# Changing a Minibinder Against PilT

The target was the twitching motility protein PilT from the PVC group.

Target sequence: MTAKRFFDTNVVIYAYDDSEPTKQAVARSLLLNAAATATGVISTQVLGEFFHATVVRRSLLTVANARTALRALSRLHVATIPPSLVERAVDLHERFQLRYWDALIIATAKHEGCDEVLSEDLNHGQNYDGVRVTNPFVIVSDASHTP

Starting binder sequence: DEEEEEDDRRARRLRRLVSEEDERYVERAQRRVEEARRRANTPEGRREYRKARRFLQFVIEFIALFNRLERERRRQ

Computed backbone of the complex, before any changes:
Amino acid sequence: MTAKRFFDTNVVIYAYDDSEPTKQAVARSLLLNAAATATGVISTQVLGEFFHATVVRRSLLTVANARTALRALSRLHVATIPPSLVERAVDLHERFQLRYWDALIIATAKHEGCDEVLSEDLNHGQNYDGVRVTNPFVIVSDASHTP
Amino acid sequence: DEEEEEDDRRARRLRRLVSEEDERYVERAQRRVEEARRRANTPEGRREYRKARRFLQFVIEFIALFNRLERERRRQ
Repeated sequence: MTAKRFFDTNVVIYAYDDSEPTKQAVARSLLLNAAATATGVISTQVLGEFFHATVVRRSLLTVANARTALRALSRLHVATIPPSLVERAVDLHERFQLRYWDALIIATAKHEGCDEVLSEDLNHGQNYDGVRVTNPFVIVSDASHTP
Repeated sequence: DEEEEEDDRRARRLRRLVSEEDERYVERAQRRVEEARRRANTPEGRREYRKARRFLQFVIEFIALFNRLERERRRQ
């Protein structure tokens, strides 16, 4: 009944990236659906990376608008990250050769009972220890590719 | 013009669904929309105004969906 989807930071950033209007529309639709169905999960890692990327690195948002966005995002289920989750991330980093921060995304999603991580940066269709990665922006592109 | 007026009415209706807790953060976004409206005298200024308005609308809609869910849960 409550299939949960974890939102990696890059998907959340697209919701606020006016330079990518097609990806922005997709990301906003996914977030609104997650809100409507109470199925969206993020973590304190995602919130922190979101602020840094949108305000510090890319100047997509003012601090004031970023505070507003963070408040809204905090209405999703927000996982905190205890030391045991860091250890699971280290295990995934070793087993799957993921970058540590990506491994922490997967470990957190698994810990929170998510079947799926939405991400552009992780390998679409991969399964990492029972967590499937979906790139929501590649589905239209896949329709045009015949392997 | 008619589309803008419809958007404004929709935003006002949706804003009524925002809790008192969230009003401070929504006010920050609203002030940025008002600032952008004052500068909407050029094509660039109008584009910035539309972006600010769409940001506000998205955030309000997002929060309102959670507030609707909370009301439905309390009835059960």

All structures and effects described here were computed, not measured.

1. With E21R+R24P, the modelled interface improved. On the binder's second helix, E21 had formed a salt bridge with target R71, whereas R21 lay near the like charge of target R75. Position 24 had no steady contact before or after. Binder E23 replaced D22 as the partner of target R75, and binder R32 gained a hydrogen bond to target N65. These mixed shifts did not clearly explain the gain. The mutant became the baseline.

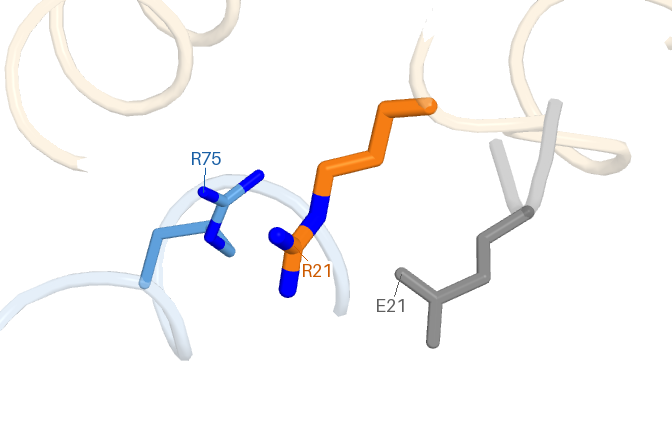
E21R near target R75, with the old side chain gray, the new one orange and target residues blue. Here and below, any dashes link polar atoms that lie close in one sampled model; the description keeps to bonds found in a majority of the models.

2. Y25L+F58T made predicted binding much weaker. Binder Y25 had rested on target T68 and R71, and F58, on the third helix, on target A15, Y16, R28, L31 and L32. The binder now adopted a different pose, with L25 against target L32 and T58 hydrogen-bonded to target R75. Removing both aromatic rings may have unsettled the original fit, and the baseline was kept.

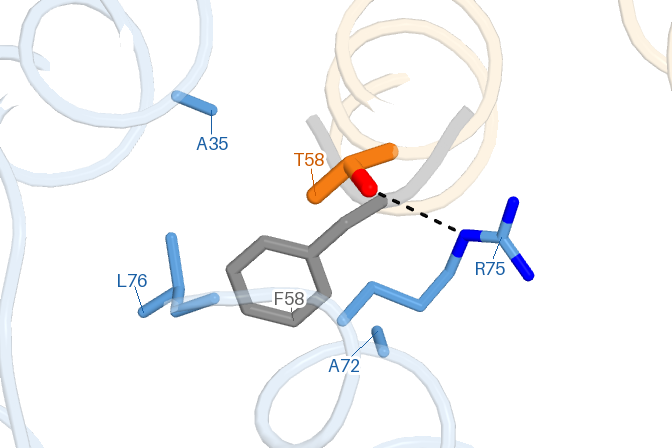
F58T with target A35, A72, R75 and L76.

3. Under F62I+F66M, the modelled interface deteriorated sharply. Binder F62 had spanned a hydrophobic patch formed by target L31, L32, A35, A72 and L76, but the shorter I62 no longer reached A35 or L76. M66 preserved the contacts of F66 with target A35, R75 and L76. Poorer filling at position 62 was therefore the likelier cause, although the changes were not separated. Neither was retained.

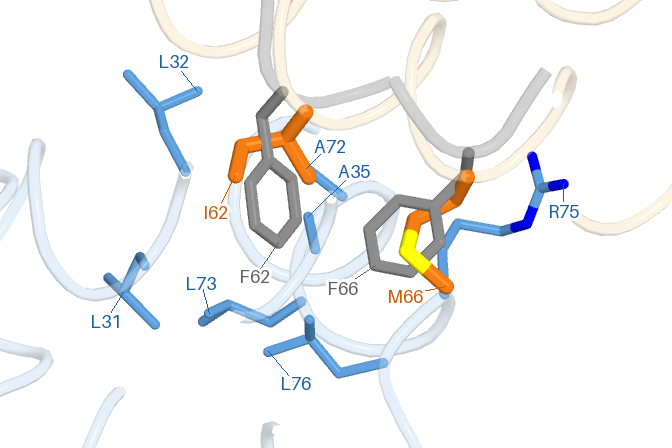
F62I+F66M among target L31, L32, A35, A72, R75 and L76.

4. R28A+R32E+L65A+L69A was expected to enhance affinity. Alanine at binder position 28 removed a positive charge close to target R71, plausibly relieving repulsion. Binder E32 lay against target T62 and N65, without the hydrogen bonds R32 had made to N65 and T68. On the third helix, A65 only grazed the patch L65 had covered, while A69 settled against target A36. Binder D22 also regained salt bridges to target R71 and R75. No single change could be credited, and all four entered the baseline.

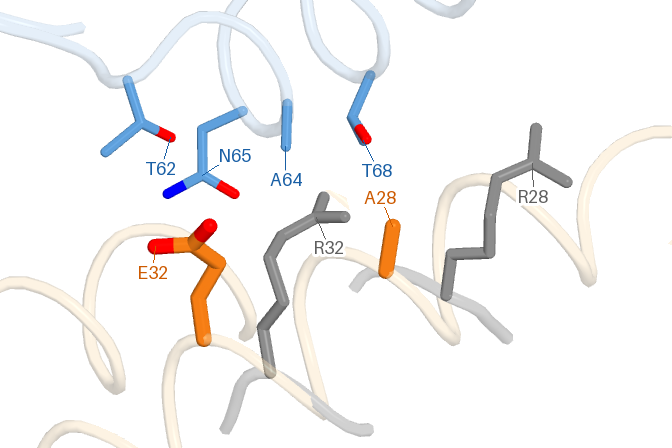
R32E and R28A beside target T62, A64, N65 and T68.

5. V59L+N67V left predicted binding about the same. Leucine at binder position 59 lay against target T68, just as valine had. V67 could not form the hydrogen bond from binder N67 to target R75, which suggested that this bond was dispensable. The baseline stood.

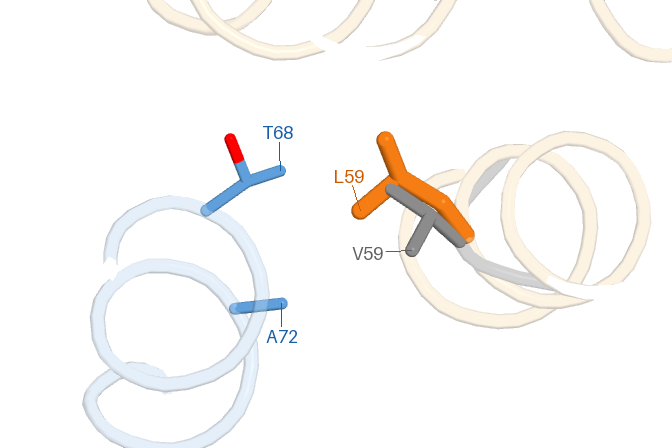
V59L next to target T68 and A72.

6. Y25I alone made no appreciable difference to the modelled interface. The binder's tyrosine had contacted target R67, T68 and R71, with a hydrogen bond involving backbone at T68. Isoleucine kept only the R71 contact, while binder F62 picked up target L76. The large ring appeared replaceable in this setting, but the change was not adopted.

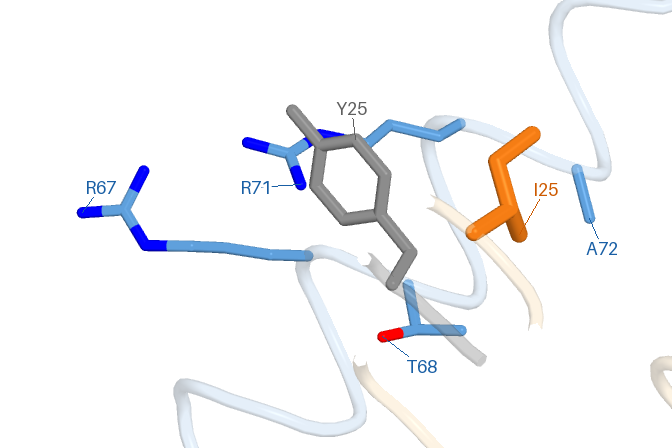
Y25I with target R67, T68, R71 and A72.

7. The Q57N+F66I mutant was more likely to bind, by the model. Binder position 57 had no steady target contact in either form. I66 kept the contacts of F66 with target A35 and R75 but gave up L76. Meanwhile, binder F62 reached target L76 and binder I63 reached target A72. A smaller residue at 66 may have let its neighbors seat more closely, though a contribution from N57 could not be excluded. Both changes were carried forward.

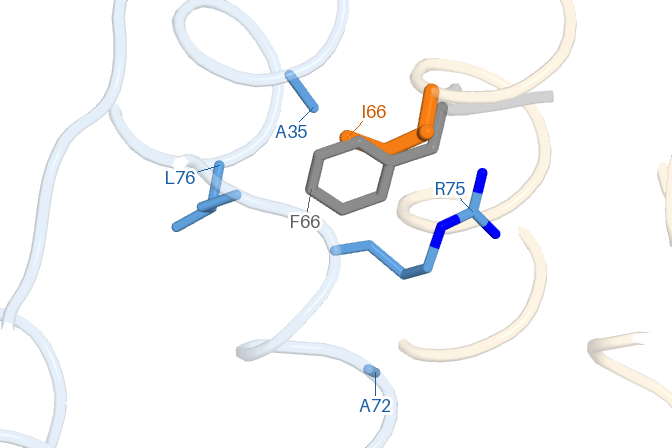
F66I beside target A35, A72, R75 and L76.

8. Predicted binding was essentially unchanged by Y25I+F62M. Binder I25 traded the tyrosine's contacts with target T68 for one with A72, while staying against R71. M62 retained target L31, L32 and L76 but lost A35 and A72. A flexible hydrophobic chain thus covered part of the ring's patch, and a gain at one position could have masked a loss at the other. The baseline remained.

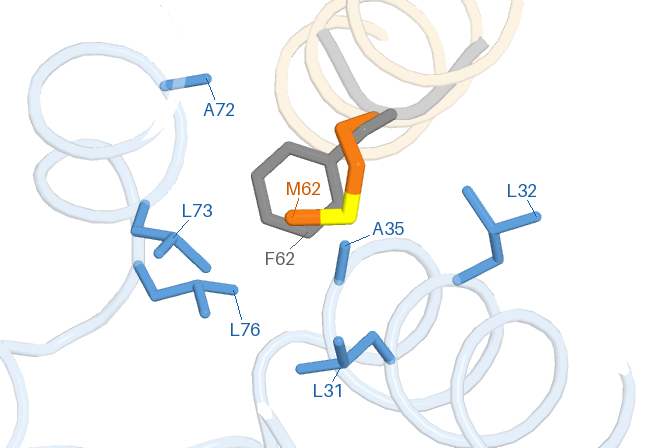
F62M among target L31, L32, A35, A72, L73 and L76.

9. I66A had little effect on expected affinity. The alanine still touched target R75 but no longer met A35, and binder F62 extended its contacts to target L73. Because this change was made alone, it indicated that position 66 needed little bulk. Isoleucine stayed in the baseline.

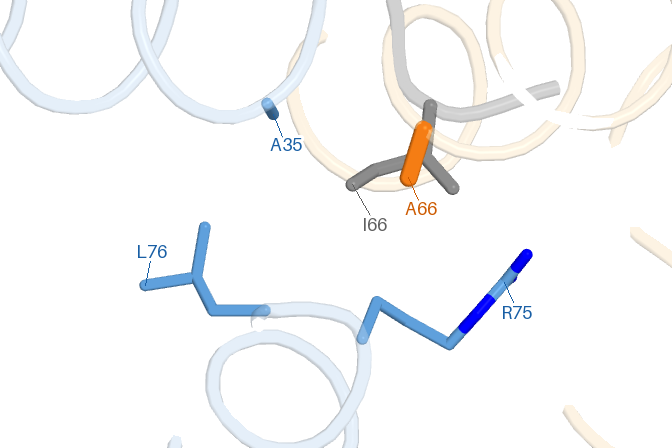
I66A near target A35, R75 and L76.

10. With E32K+E61N, predicted binding was weaker. Binder E32 had lain against target A64 and N65, whereas K32 only brushed A64. The shorter N61 largely lost the contact between binder E61 and target L32, and binder F62 lost that leucine too. Neither glutamate had formed a salt bridge with the target, so looser packing seemed a likelier explanation than lost charge pairing. The mutant was discarded.

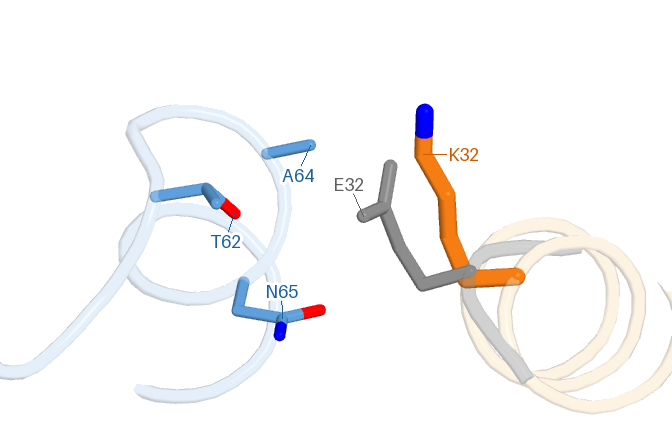
E32K beside target T62, A64 and N65.

11. F55N was expected to reduce affinity. On the binder's third helix, F55 had fitted among target Y16, L61, N65, T68 and A69. Asparagine kept only Y16 from this group and formed a hydrogen bond to target R28, while binder F58 lost target A15. The new polar bond apparently could not compensate for the surface a large nonpolar ring had covered. F55 was kept.

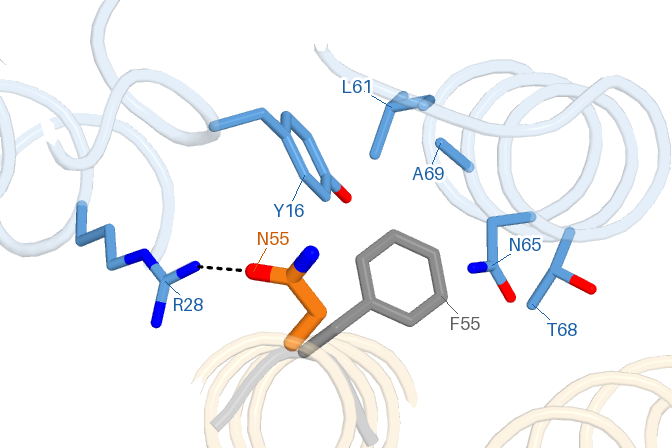
F55N with target Y16, R28, L61, N65, T68 and A69.

12. Y25D+E32Y+R54K+F55Y made the binder far less likely to bind, by the model. D25 gained a salt bridge to target R71, but Y32 made only glancing contacts. K54 lost the salt bridge from binder R54 to target D18, instead forming a backbone hydrogen bond with target R28. Of the phenylalanine's partners, Y55 retained only target Y16, perhaps because its hydroxyl did not suit the site. The loss could not be assigned to any one change, and none was kept.

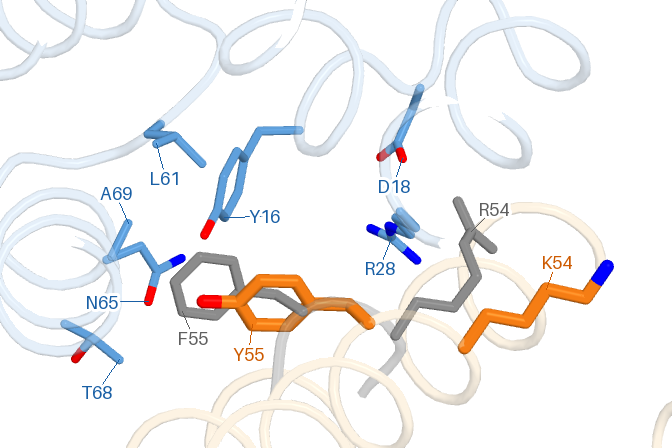
F55Y and R54K near target Y16, D18, R28, L61, N65, T68 and A69.

13. Y25I, now made alone on the baseline containing N57 and I66, improved the modelled interface. Isoleucine again gave up target T68, but packed against both R71 and A72, the latter a contact absent in mutant 6. Binder D22 also settled against target R75, and F62 reached target L73. The benefit of this compact hydrophobic residue therefore seemed to depend on the surrounding sequence. Mutant 8 had differed only by also carrying M62, so the methionine had probably cancelled the gain. I25 joined the baseline.

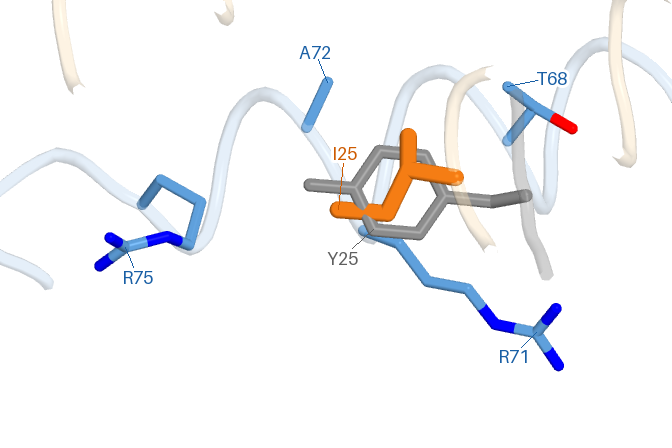
Y25I with target T68, R71, A72 and R75.

14. The modelled interface deteriorated with F55L+F62Y+A69T+E70I. Binder L55 held target Y16 and N65 but lost L61, T68 and A69. Y62 hydrogen-bonded to the backbone of target A72 while losing L73, and T69 bonded to the backbone of target A35 and A36. I70 removed the salt bridge from binder E70 to target R75. The added hydrogen bonds apparently did not offset the lost packing and charge pairing, so the baseline was retained.

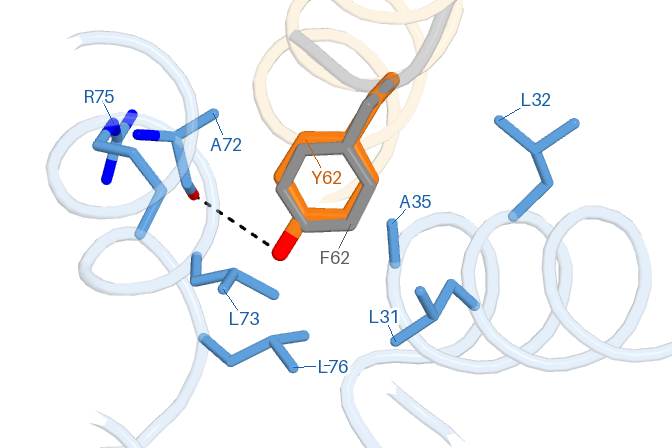
F62Y among target L31, L32, A35, A72, L73, R75 and L76.

15. A28V+V59I weakened predicted binding. Binder V28 only skimmed target A64 and T68, and I59 kept the valine's contact with T68. Nearby, binder I25 lost target A72, and binder R21 and D22 no longer packed against target R75. The extra bulk may have nudged the second helix away from the target. Neither change was adopted.

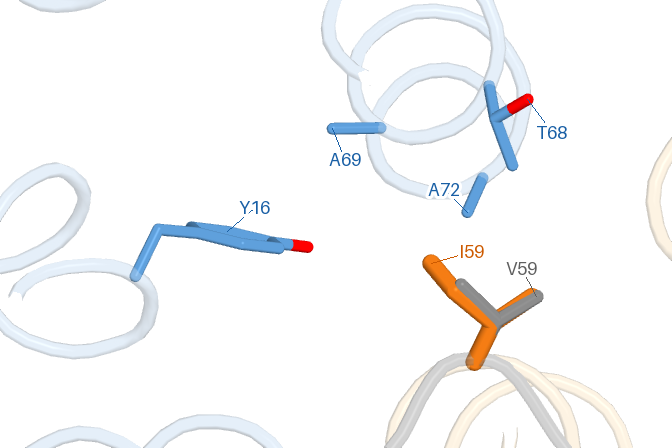
V59I near target Y16, T68, A69 and A72.

16. A28L+E61I was expected to reduce affinity greatly. Binder L28 grazed target A64, R67, T68 and R71 without seating firmly, while I61 preserved the glutamate's contact with target L32. Binder I25 again lost target A72, and K51 lost its hydrogen bond to the backbone of target L60. Together with mutant 15, this suggested that position 28 suited a small residue, although both mutants carried a second change. The baseline was unaltered.

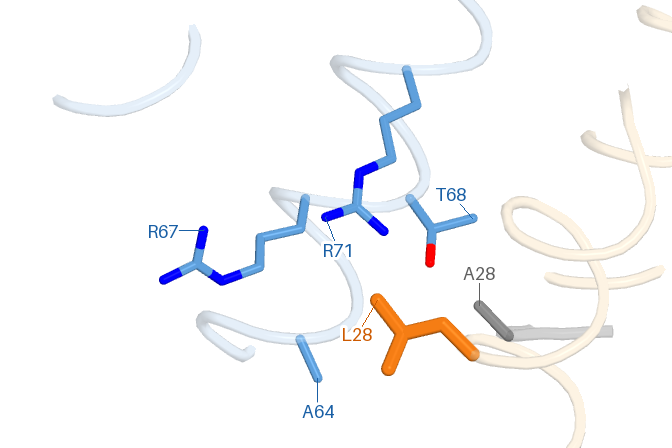
A28L beside target A64, R67, T68 and R71.

17. Predicted binding became far weaker with R54G+F62R. Glycine removed the salt bridge from binder R54 to target D18 and may have destabilized the helix. R62 formed hydrogen bonds to target Y16 and the backbone of A72, but lost A35 and L76. Placing a charge among the target's leucines was probably costly as well. Both changes were dropped.

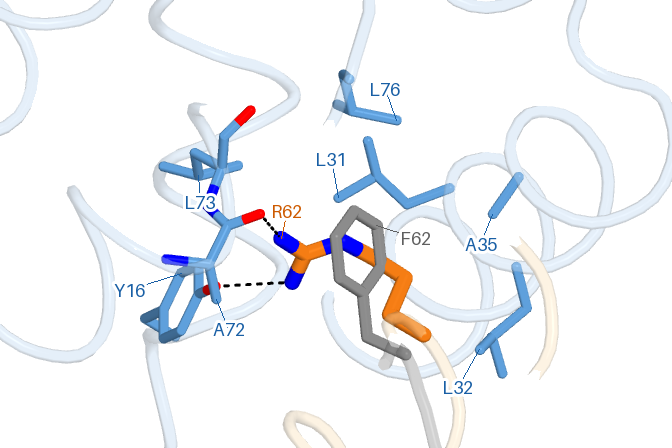
F62R with target Y16, L31, L32, A35, A72, L73 and L76.

18. F58G+A65L left the modelled interface about as good as before. Glycine gave up the packing of binder F58 against target A15, Y16, R28, L31 and L32, leaving only a faint touch on R28. Binder L65 added target L32 to the alanine's contacts with A35 and A36. Leucine may have partly compensated, but the contacts did not explain why losing so much packing cost so little. The baseline stood.

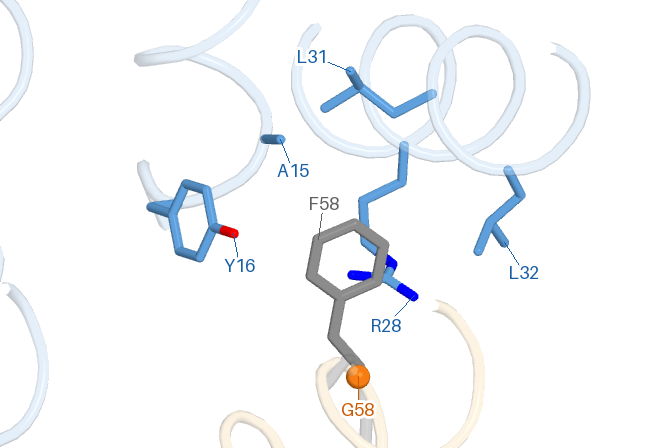
F58G beside target A15, Y16, R28, L31 and L32.

The best design overall was mutant 13, which carried E21R+R24P+Y25I+R28A+R32E+Q57N+L65A+F66I+L69A. Its interface was confidently modelled, and its predicted binding was much stronger than that of the starting binder.

Final binder sequence: DEEEEEDDRRARRLRRLVSERDEPIVEAAQREVEEARRRANTPEGRREYRKARRFLNFVIEFIAAINRAERERRRQ

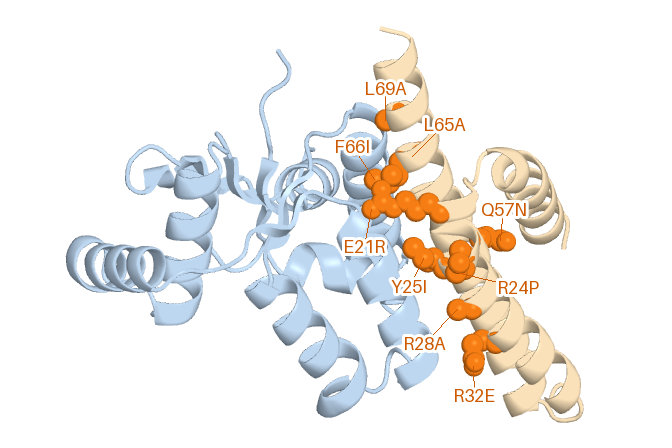
The final complex, with the target pale blue, the binder pale orange and side chains that differ from the start as orange spheres.

For this target, the predictions favored an interface built around two phenylalanines on the binder's third helix. F55 filled the site around target Y16, L61, N65, T68 and A69, and its importance was shown by a single change. F62 covered the hydrophobic patch around target L31, L32, A35, A72, L73 and L76, where no replacement appeared to match it. Binder F58 also packed broadly, but was dispensable when position 65 was leucine.

Around this core, the model favored compact residues: isoleucine at binder position 25 against target R71 and A72, alanine at 28, and isoleucine or alanine at 66. Alanine sufficed at 65 and 69. The best design also paired binder R54 with target D18, and binder D22 and E70 with target R75, although these salt bridges were never tested alone.

The predictions argued against smaller or more polar residues at binder position 55 and, less directly, against a charge at 62, added bulk at 28 and loss of R54. New hydrogen bonds repeatedly failed to make up for lost hydrophobic packing.